Biochemist: This site mixes aromatic and aliphatic side chains with several arginines. How does a binder cover the greasy surface while accommodating those charges? The target is a UbiE/COQ5 family methyltransferase from Micrococcaceae.

Its sequence is: MDSSSNNNVRTFSPRSSLTARDPGLAFTDGSMQFEAWSEALWDPAARTIVAATQLKEGERVLDACCGSGAATIPAALAVGASGSVDGVDLSSGLLASAGKKLGAAHILNTTLTHADVTAWRGHRTFDAVLCSYSIFFFQDMSDGVAHLLSMLRPDGRIVLNTWVRGALSPLAELILQAAITERPRLAEVIPLANQNMDLISNADSLHDWLAKLGLTAIEVETHPLKLSVDAEMAWALVMGSGWRTLLPRDPDAIARVSKEFLGSIRALGSQVEFNSDTLVAKASKA

The starting 65-residue minibinder is: SDDELEEEIRRYFDEDPVSKLIQENREVIIGLLVEMMKEDDPDGEYTFEDVREALKEVRFILNFR

Here is the predicted structure of the unmutated complex.
């Protein structure tokens, strides 16, 4: 009751330990599960982004929302010792994984920063900006991408990716149905998310959206990737991705959702096929 | 209380730039926030920071894929 009277001073109540909901903490808590998907999903996807960027030795790269470094590492190798990469991410746990990979590879041209990239600014402009599977998490997609572009040199390029409409089915639907058993209000909220994603979920709309931001030389390609997973790997995707935010933080509630989800997955068979089809967009700043 | 939570949430949306979609659907978003606050603390005691952190998570949910 008393907490509302002092908005200028953060008052910690005895129960406030259950109320921290920072998305960076969610990805940190799930960083091992995120990493379990690196070989099958994040690394192949990152190779398409880096290839599309056509990086040259000596270039300066921003890897916006770099996670555990799937695009960071190949970008750092491509630009070489005379170039540089700045990786920025909200998750300290994913950044710790990225740091270990960079150390193991003896990569010295990369700086990792724990920050919200839409509120962060590098000291110098970049030749290229990479942004993997992340623009849909910005508070405002247009403002967030415009901020990234403000750090890109004239004639520099941005390469980003996002899911094709219908990607991740049936896993996406099954986790949603399981989560609804603990959060019934999701049934009312998720249809709104579908409307929001219409801007970027097919090649034509993504192209037009980028053109409205003033970008030119826009190329959008679809990269198909079909995967087959067992129930444990499907659950790892839930816990290691933004899907984790569908769940309550109470471990008992998570266990009930997990039981529901695993039951639904296993009812489909020992392996479930899904597509992870991705739009990759490359565009130039005028 | 639920009424106090809804008032804080409504004021937050009015003061903070949010996407047009969120603003047009405030009552649905408030419903989910109330649900989330109650799952964390059934007695309904929470701070403005608790609400703000839950809104960050709701924004991630709105981009569900």
């Amino acid at each position: 009751m008393d907490s509302s009277s002092n908005n200028n001073v953060r008052t910690f109540s005895p129960r406030s330990s259950l109320t921290a909901r920072d998305p960076g903490l969610a990805f940190t808590d799930g960083s091992m599960q995120f990493e379990a998907w690196s070989e099958a999903l994040w690394d192949p996807a990152a190779r398409t982004i880096v290839a599309a960027t056509q990086l040259k030795e000596g270039e300066r790269v921003l890897d916006a929302c770099c996670g555990s470094g799937a695009a960071t590492i190949p970008a750092a190798l491509a630009v070489g010792a005379s170039g540089s990469v700045d990786g920025v991410d909200l998750s300290s746990g994913l950044l710790a994984s990225a740091g270990k990979k960079l150390g193991a590879a003896h990569i010295l041209n990369t700086t990792l920063t724990h920050a919200d990239v839409t509120a962060w600014r590098g000291h110098r402009t970049f030749d290229a900006v990479l942004c993997s599977y992340s623009i849909f998490f910005f508070q405002d997609m247009s403002d967030g991408v415009a901020h990234l572009l403000s750090m890109l040199r004239p004639d520099g390029r941005i390469v980003l990716n996002t899911w094709v409409r219908g990607a991740l089915s049936p896993l996406a639907e099954l986790i949603l149905q399981a989560a609804i058993t603990e959060r019934p209000r999701l049934a009312e909220v998720i249809p709104l998310a579908n409307q929001n994603m219409d801007l970027i979920s097919n090649a034509d709309s993504l192209h037009d959206w980028l053109a409205k931001l003033g970008l030119t030389a826009i190329e959008v390609e679809t990269h198909p990737l079909k995967l087959s997973v067992d129930a444990e790997m499907a659950w790892a995707l839930v816990m290691g991705s933004g899907w984790r935010t569908l769940l309550p933080r109470d471990p008992d509630a998570i266990a009930r959702v997990s039981k529901e989800f695993l039951g639904s997955i296993r009812a489909l068979g020992s392996q479930v096929e899904f597509n992870s089809d991705t739009l990759v967009a490359k565009a130039s700043k005028a | 209380s639920d009424d106090e939570l809804e008032e804080e949430i409504r004021r937050y949306f009015d003061e903070d730039p949010v996407s047009k979609l969120i603003q047009e659907n405030r009552e649905v978003i408030i419903g989910l926030l109330v649900e989330m606050m109650k799952e964390d603390d059934p007695d309904g005691e929470y701070t403005f920071e608790d609400v703000r952190e839950a809104l960050k998570e709701v924004r991630f949910i709105l981009n569900f894929r």

Structural biologist: Mainly through its second and third helices. All structures and binding effects here are computed predictions, with no laboratory measurement behind them. Each variant carries replacements in the binder and is compared with the reference, the best design so far.

Biochemist: What is R59F+I61Y likely to do to binding?

Structural biologist: Likely diminish it greatly. In the starting design's third helix, Arg59 rests against target Gln139, and Ile61 against target Leu186, Thr245 and Leu246. The variant has no reliable placement. Tyrosine may be too bulky for the isoleucine's space, though either replacement could be responsible.

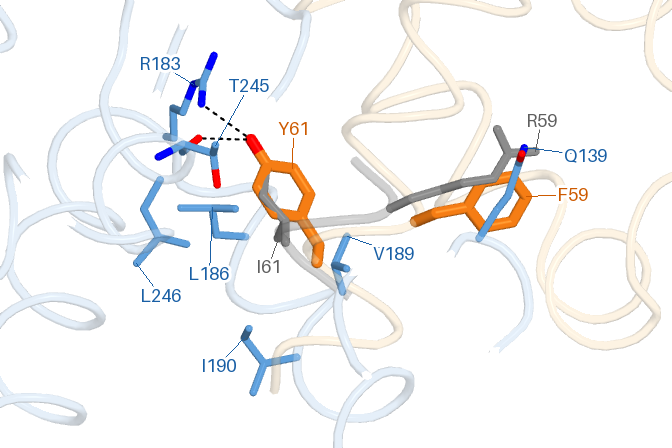
R59F+I61Y, with old side chains gray, new ones orange and target residues blue, including Gln139, Leu186, Thr245 and Leu246. Dashes in these pictures mark polar contacts in a single prediction; the description keeps to bonds found in a majority of the models.

Biochemist: Would you call D50Y+L62T a stronger or weaker binder?

Structural biologist: Much weaker, by prediction, with no dependable binding arrangement. Binder Asp50 has no steady partner, but Leu62, on the same third helix, lies against target Val189 and Leu192. A small, polar threonine probably covers that greasy patch poorly.

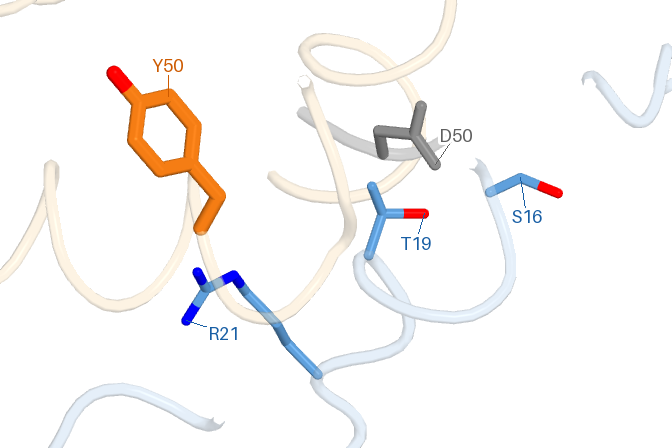
D50Y, overlaid on the reference pose, near target Ser16, Thr19 and Arg21.

Biochemist: Imagine only M36D+D40W differs from the reference. How does affinity compare?

Structural biologist: Predicted affinity is far lower. On the binder's second helix, Met36 touches target Arg21 and hydrogen-bonds to it through the backbone, while Asp40 forms salt bridges with target Arg21 and Arg249. The variant cannot be placed confidently; perhaps an aspartate one turn away cannot take over that pairing.

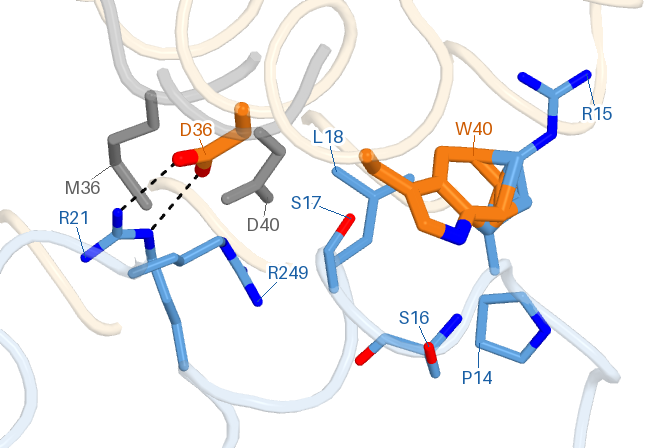
M36D+D40W, with target residues including Leu18, Arg21 and Arg249.

Biochemist: Would S19T+N25Y outcompete the reference?

Structural biologist: No, it is expected to lose. Binder loop residue Ser19 grazes target Gln139, and Thr19 has no steady contact. On the second helix, Tyr25 keeps Asn25's contact with target Leu192 and adds a hydrogen bond to target Gln195. However, binder Leu62 loses target Val189, which may outweigh the new bond.

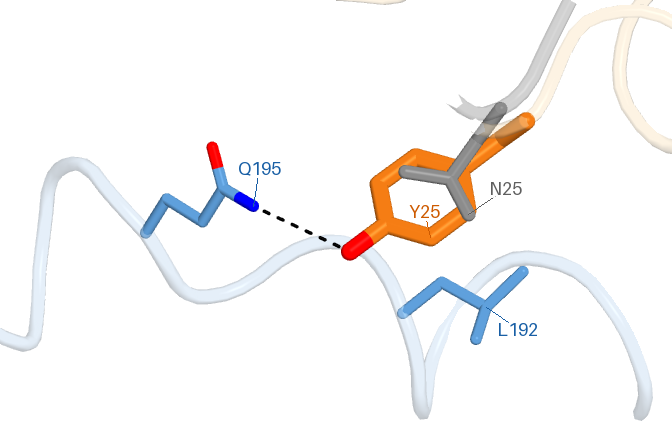
N25Y beside target Leu192 and Gln195.

Biochemist: Would M36I+F64I be preferred for engaging the target?

Structural biologist: Yes, it is predicted to bind better and becomes the reference. Ile36 trades target Arg21 for Arg183. In the third helix, Ile64 keeps Phe64's contacts with target Trp243 and Leu246, but exchanges Ala172 and Ile190 for Phe137 and Gly242. Binder Glu39 also loses target Arg21, and binder Arg65 loses target Met197. The smaller hydrophobe at 64 may seat better, but neither replacement is tested alone.

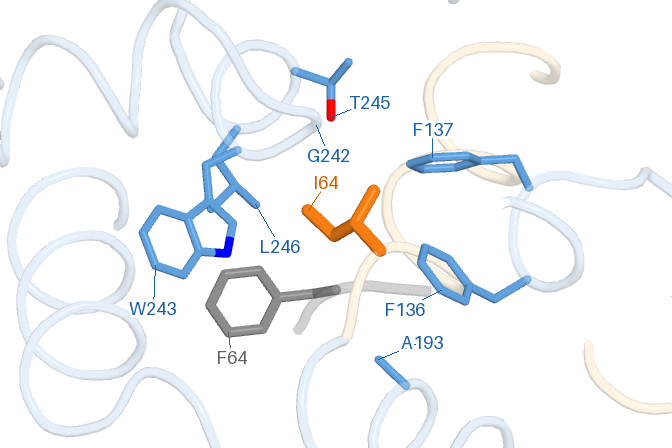
F64I among target residues including Phe137, Gly242, Trp243 and Leu246.

Biochemist: What is V28K+N63A likely to do?

Structural biologist: Enhance predicted binding, so both carry forward. On the second helix, Val28 touches target Glu188, Val189 and Leu192; Lys28 keeps only Glu188, whose charge complements it. Ala63 gives up Asn63's contact with target Phe136 and hydrogen bond to Asn196, settling against Phe137. Binder Phe60 gains target Asp22 and Ala26, and binder Ile64 gains target Thr245, suggesting a closer fit, although binder Arg59 loosens from target Gln139.

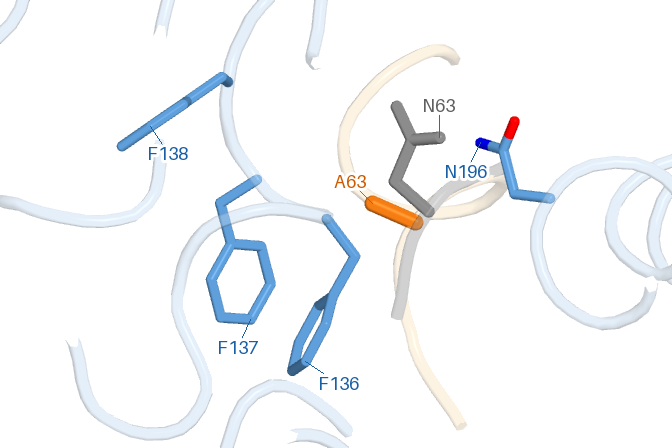
N63A with target Phe136, Phe137, Phe138 and Asn196.

Biochemist: With E53K+A63N, is the binder stronger or weaker?

Structural biologist: Weaker in the predictions. Third-helix Glu53 only brushes target Arg21, and Lys53 has no steady partner. The restored Asn63 merely skims target Phe136 through Gln139, and the contacts just gained by binder Phe60 and Ile64 disappear. That fits a preference for alanine at 63, though lysine near an arginine could also hurt.

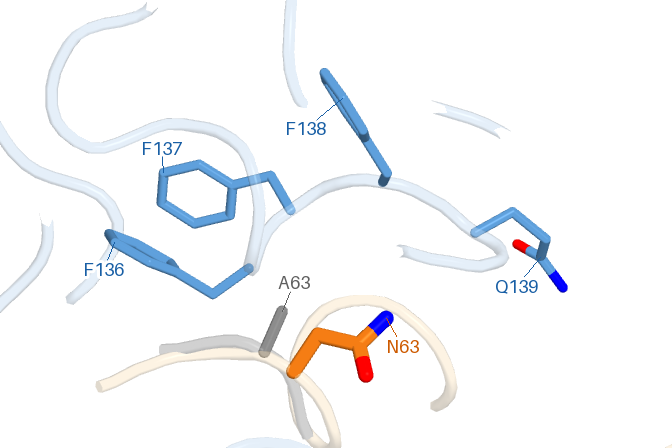
A63N with target Phe136, Phe137, Phe138 and Gln139.

Biochemist: Suppose the only difference is D40T+A63N. How does affinity compare?

Structural biologist: Computed affinity is far lower, and the placement is uncertain. Threonine lacks the charge that pairs binder Asp40 with target Arg21 and Arg249, while asparagine again replaces the alanine against target Phe137. Both may contribute.

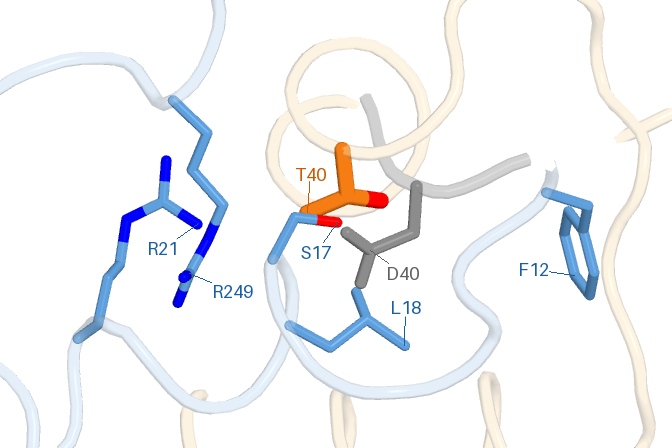
D40T near target residues including Arg21 and Arg249.

Biochemist: Would K28E+D41P+Y46F outcompete the reference?

Structural biologist: No, it is predicted to lose heavily, with no settled pose. Binder loop residues Asp41 and Tyr46 have no steady target contacts, while Lys28 lies against target Glu188. Glutamate there could be repelled, and proline could distort the loop.

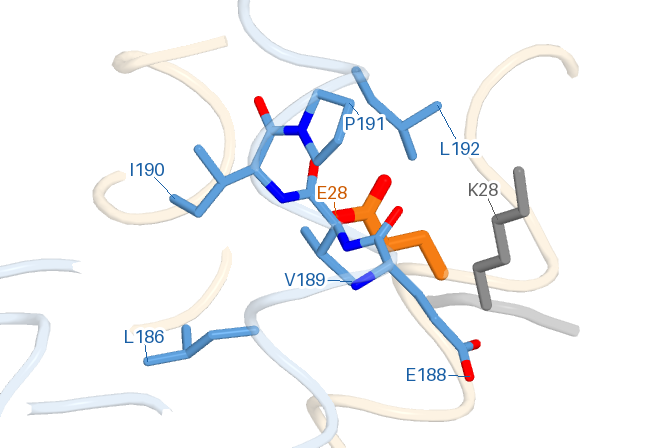
K28E, overlaid on the reference pose, near target Glu188, Val189 and Leu192.

Biochemist: Would L32T+E35Y+E45Y be preferred?

Structural biologist: No, the reference is expected to bind far better. On the second helix, Leu32 nestles against target Arg185, Leu186 and Val189. Binder Glu35 lies along target Arg183 and Arg185, hydrogen-bonding to the latter's backbone, while loop residue Glu45 grazes target Arg10. The variant has no trustworthy pose, plausibly because both packing and polar pairing suffer.

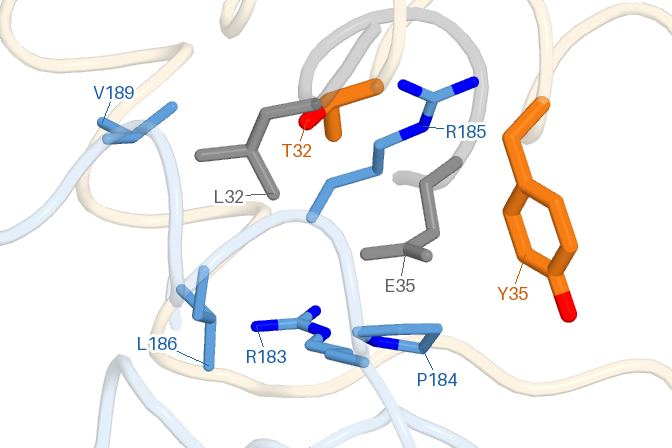
L32T+E35Y, overlaid on the reference pose, near target Arg183, Arg185, Leu186 and Val189.

Biochemist: What should E35Y+E39L+R59Q do to binding?

Structural biologist: Diminish it sharply, the predictions say, leaving no clear placement. Besides Glu35, this removes binder Glu39, which forms a salt bridge with target Arg183, touches Pro248 and hydrogen-bonds to the Arg249 backbone. Binder Arg59 hardly reaches target Gln139, so I suspect the lost acids.

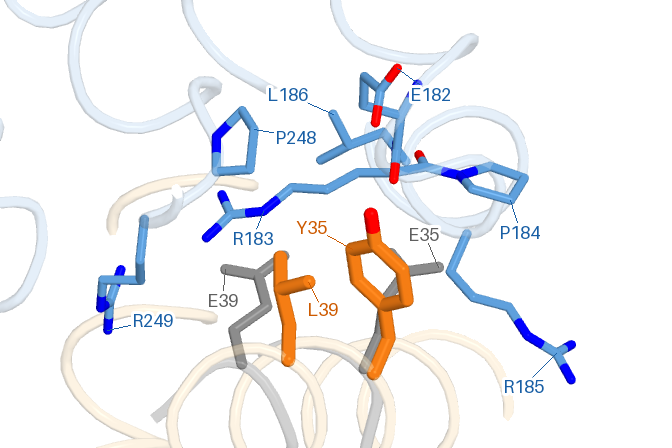
E35Y+E39L, overlaid on the reference pose, near target Arg183, Arg185, Pro248 and Arg249.

Biochemist: Does F13M+D40T make a stronger or weaker binder?

Structural biologist: A much weaker one, as modelled, without a reliable pose. First-helix Phe13 has no steady target contact, though it might support the binder's fold. Asp40's bridges to target Arg21 and Arg249 are sacrificed again, and the repeated setbacks suggest that they matter.

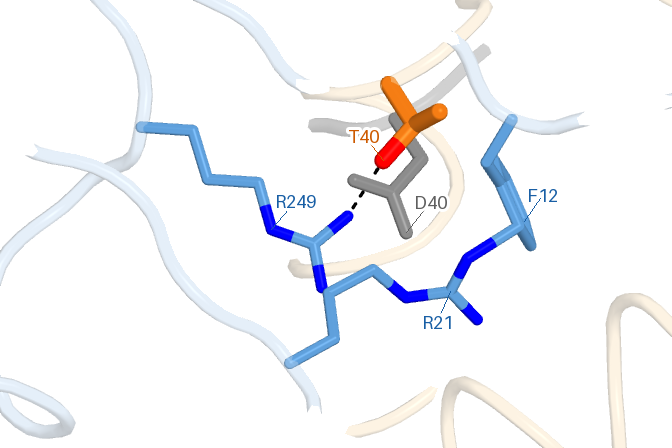
D40T with target Phe12, Arg21 and Arg249.

Biochemist: Picture the reference with just N25K+L32Y. Where does affinity stand?

Structural biologist: Far lower, by prediction, with the binding geometry unresolved. Binder Asn25 rests on target Leu192, and binder Leu32 on target Arg185, Leu186 and Val189. Position 32 may need leucine's shape, with threonine too small and tyrosine too large, but neither comes alone.

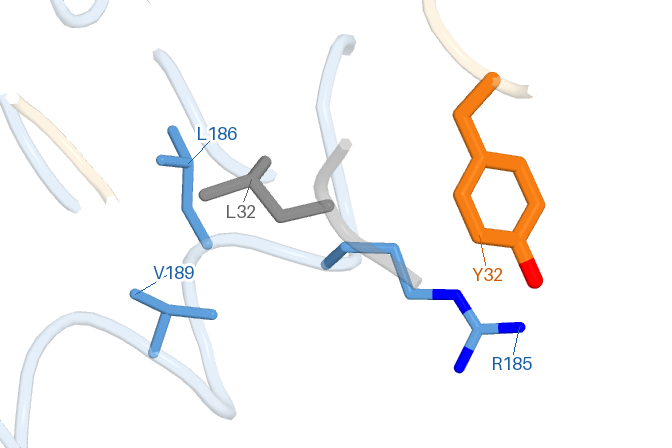
L32Y, overlaid on the reference pose, with target Arg185, Leu186 and Val189.

Biochemist: Could E39I+R65F outcompete the reference?

Structural biologist: No, it is expected to fall far behind. Isoleucine cannot reproduce Glu39's salt bridge to target Arg183. The binder's terminal Arg65 touches target Trp163, and its backbone hydrogen-bonds to target Trp243. Without a credible pose for the variant, I cannot say what phenylalanine does instead.

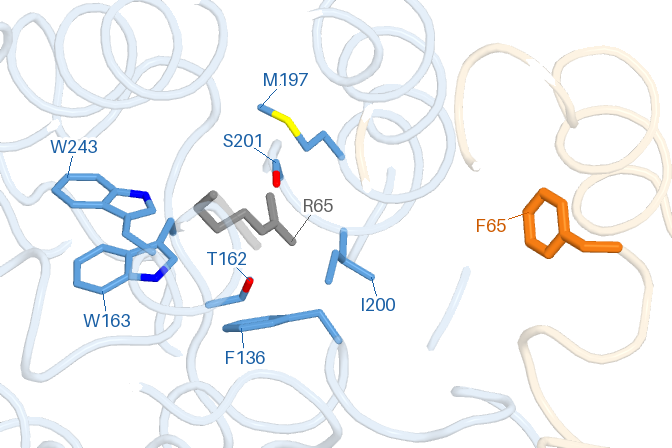
R65F, overlaid on the reference pose, near target Trp163, Met197 and Trp243.

Biochemist: Would the target prefer I36V+L62A?

Structural biologist: No, the reference is predicted to bind far better. Val36 only grazes target Arg183 and Arg21. Ala62 skims target Val189 and Ala193, where leucine sits firmly on Val189 and Leu192. Other contacts rearrange, with binder Phe60 exchanging target Asp22 and Ala26 for Phe27. The shortened side chains probably leave the interface underfilled.

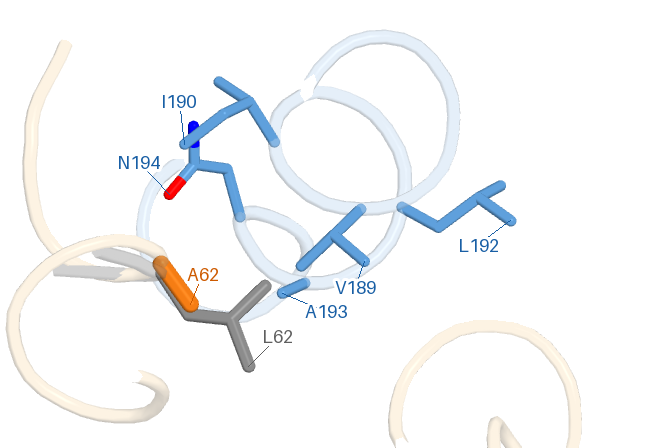
L62A near target residues including Val189, Leu192 and Ala193.

Biochemist: What is D16F+E45G+R65F likely to do?

Structural biologist: Enhance binding, by prediction, and all three enter the reference. In the binder's loops, position 16 has no steady contact before or after, and 45 remains marginal near target Arg10. Phe65 gives up arginine's contact with target Trp163 and the backbone hydrogen bond, entering a hydrophobic pocket of target Ala172, Leu176, Ile190, Trp243 and Leu246. Binder Ile64 exchanges target Thr245 for Phe137. Filling that pocket is the likeliest explanation, which would point to E39I as the liability in E39I+R65F.

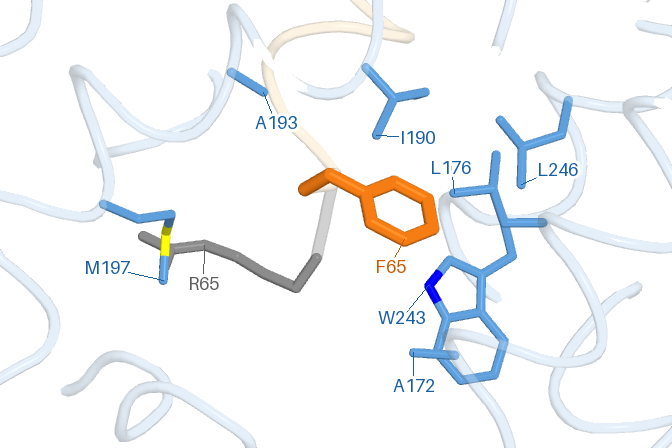
R65F among target residues including Ala172, Leu176, Ile190, Trp243 and Leu246.

Biochemist: Would you call I36P+F65W stronger or weaker?

Structural biologist: Much weaker, as computed, and the binder shifts. Trp65 keeps the pocket contacts except target Trp243. Pro36 presses on target Arg249, which Ile36 only brushes, and binder Glu35 loses its hold on target Arg183 and Arg185. Binder Lys56 gains a salt bridge to target Asp22, but binder Glu53 comes close to that same acid. Proline may disturb the second helix, and tryptophan may crowd the pocket.

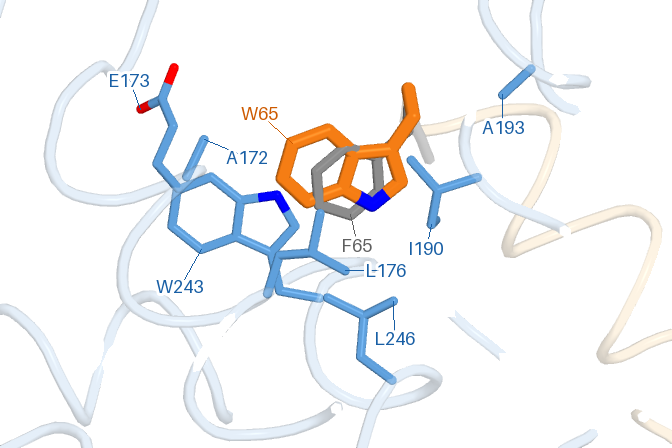
F65W among target residues including Ala172, Leu176, Ile190, Trp243 and Leu246.

Biochemist: Which design comes out best overall?

Structural biologist: The one carrying D16F+V28K+M36I+E45G+N63A+F64I+R65F. It is predicted to bind far better than the start, with a confidently modelled interface.

Its sequence is: SDDELEEEIRRYFDEFPVSKLIQENREKIIGLLVEIMKEDDPDGGYTFEDVREALKEVRFILAIF

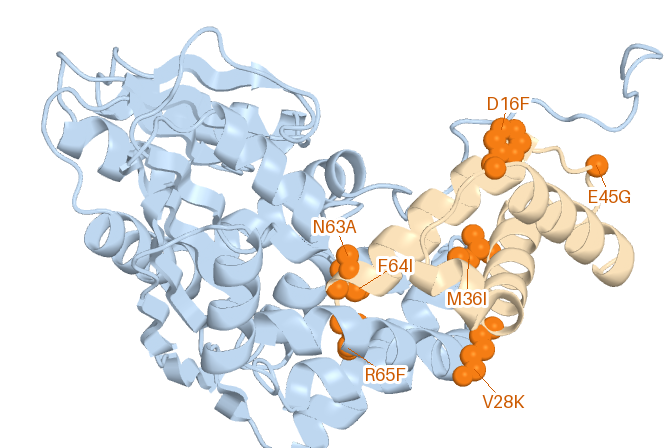
The whole final complex, with the target pale blue, the binder pale orange and side chains that differ from the start as orange spheres.

Biochemist: So what does this target want from a binder?

Structural biologist: The predictions favor a hydrophobic C-terminal stretch with well-matched sizes. Binder Phe60, Ile61 and Leu62 cover a surface including target Pro23, Leu186 and Val189. A small alanine at 63 and a branched isoleucine at 64 meet target Phe137, and phenylalanine at 65 fills the pocket beside target Trp243.

On the second helix, they favor leucine at 32, possibly lysine at 28 beside target Glu188, and acids at 35, 39 and 40 facing the target's arginines, supported by Glu57 from the third helix. They disfavor variants that remove those second-helix acids, shrink Leu62, put tyrosine at 32 or 61, or combine proline at 36 with tryptophan at 65. Because every variant combines replacements, each preference at a single position remains an inference.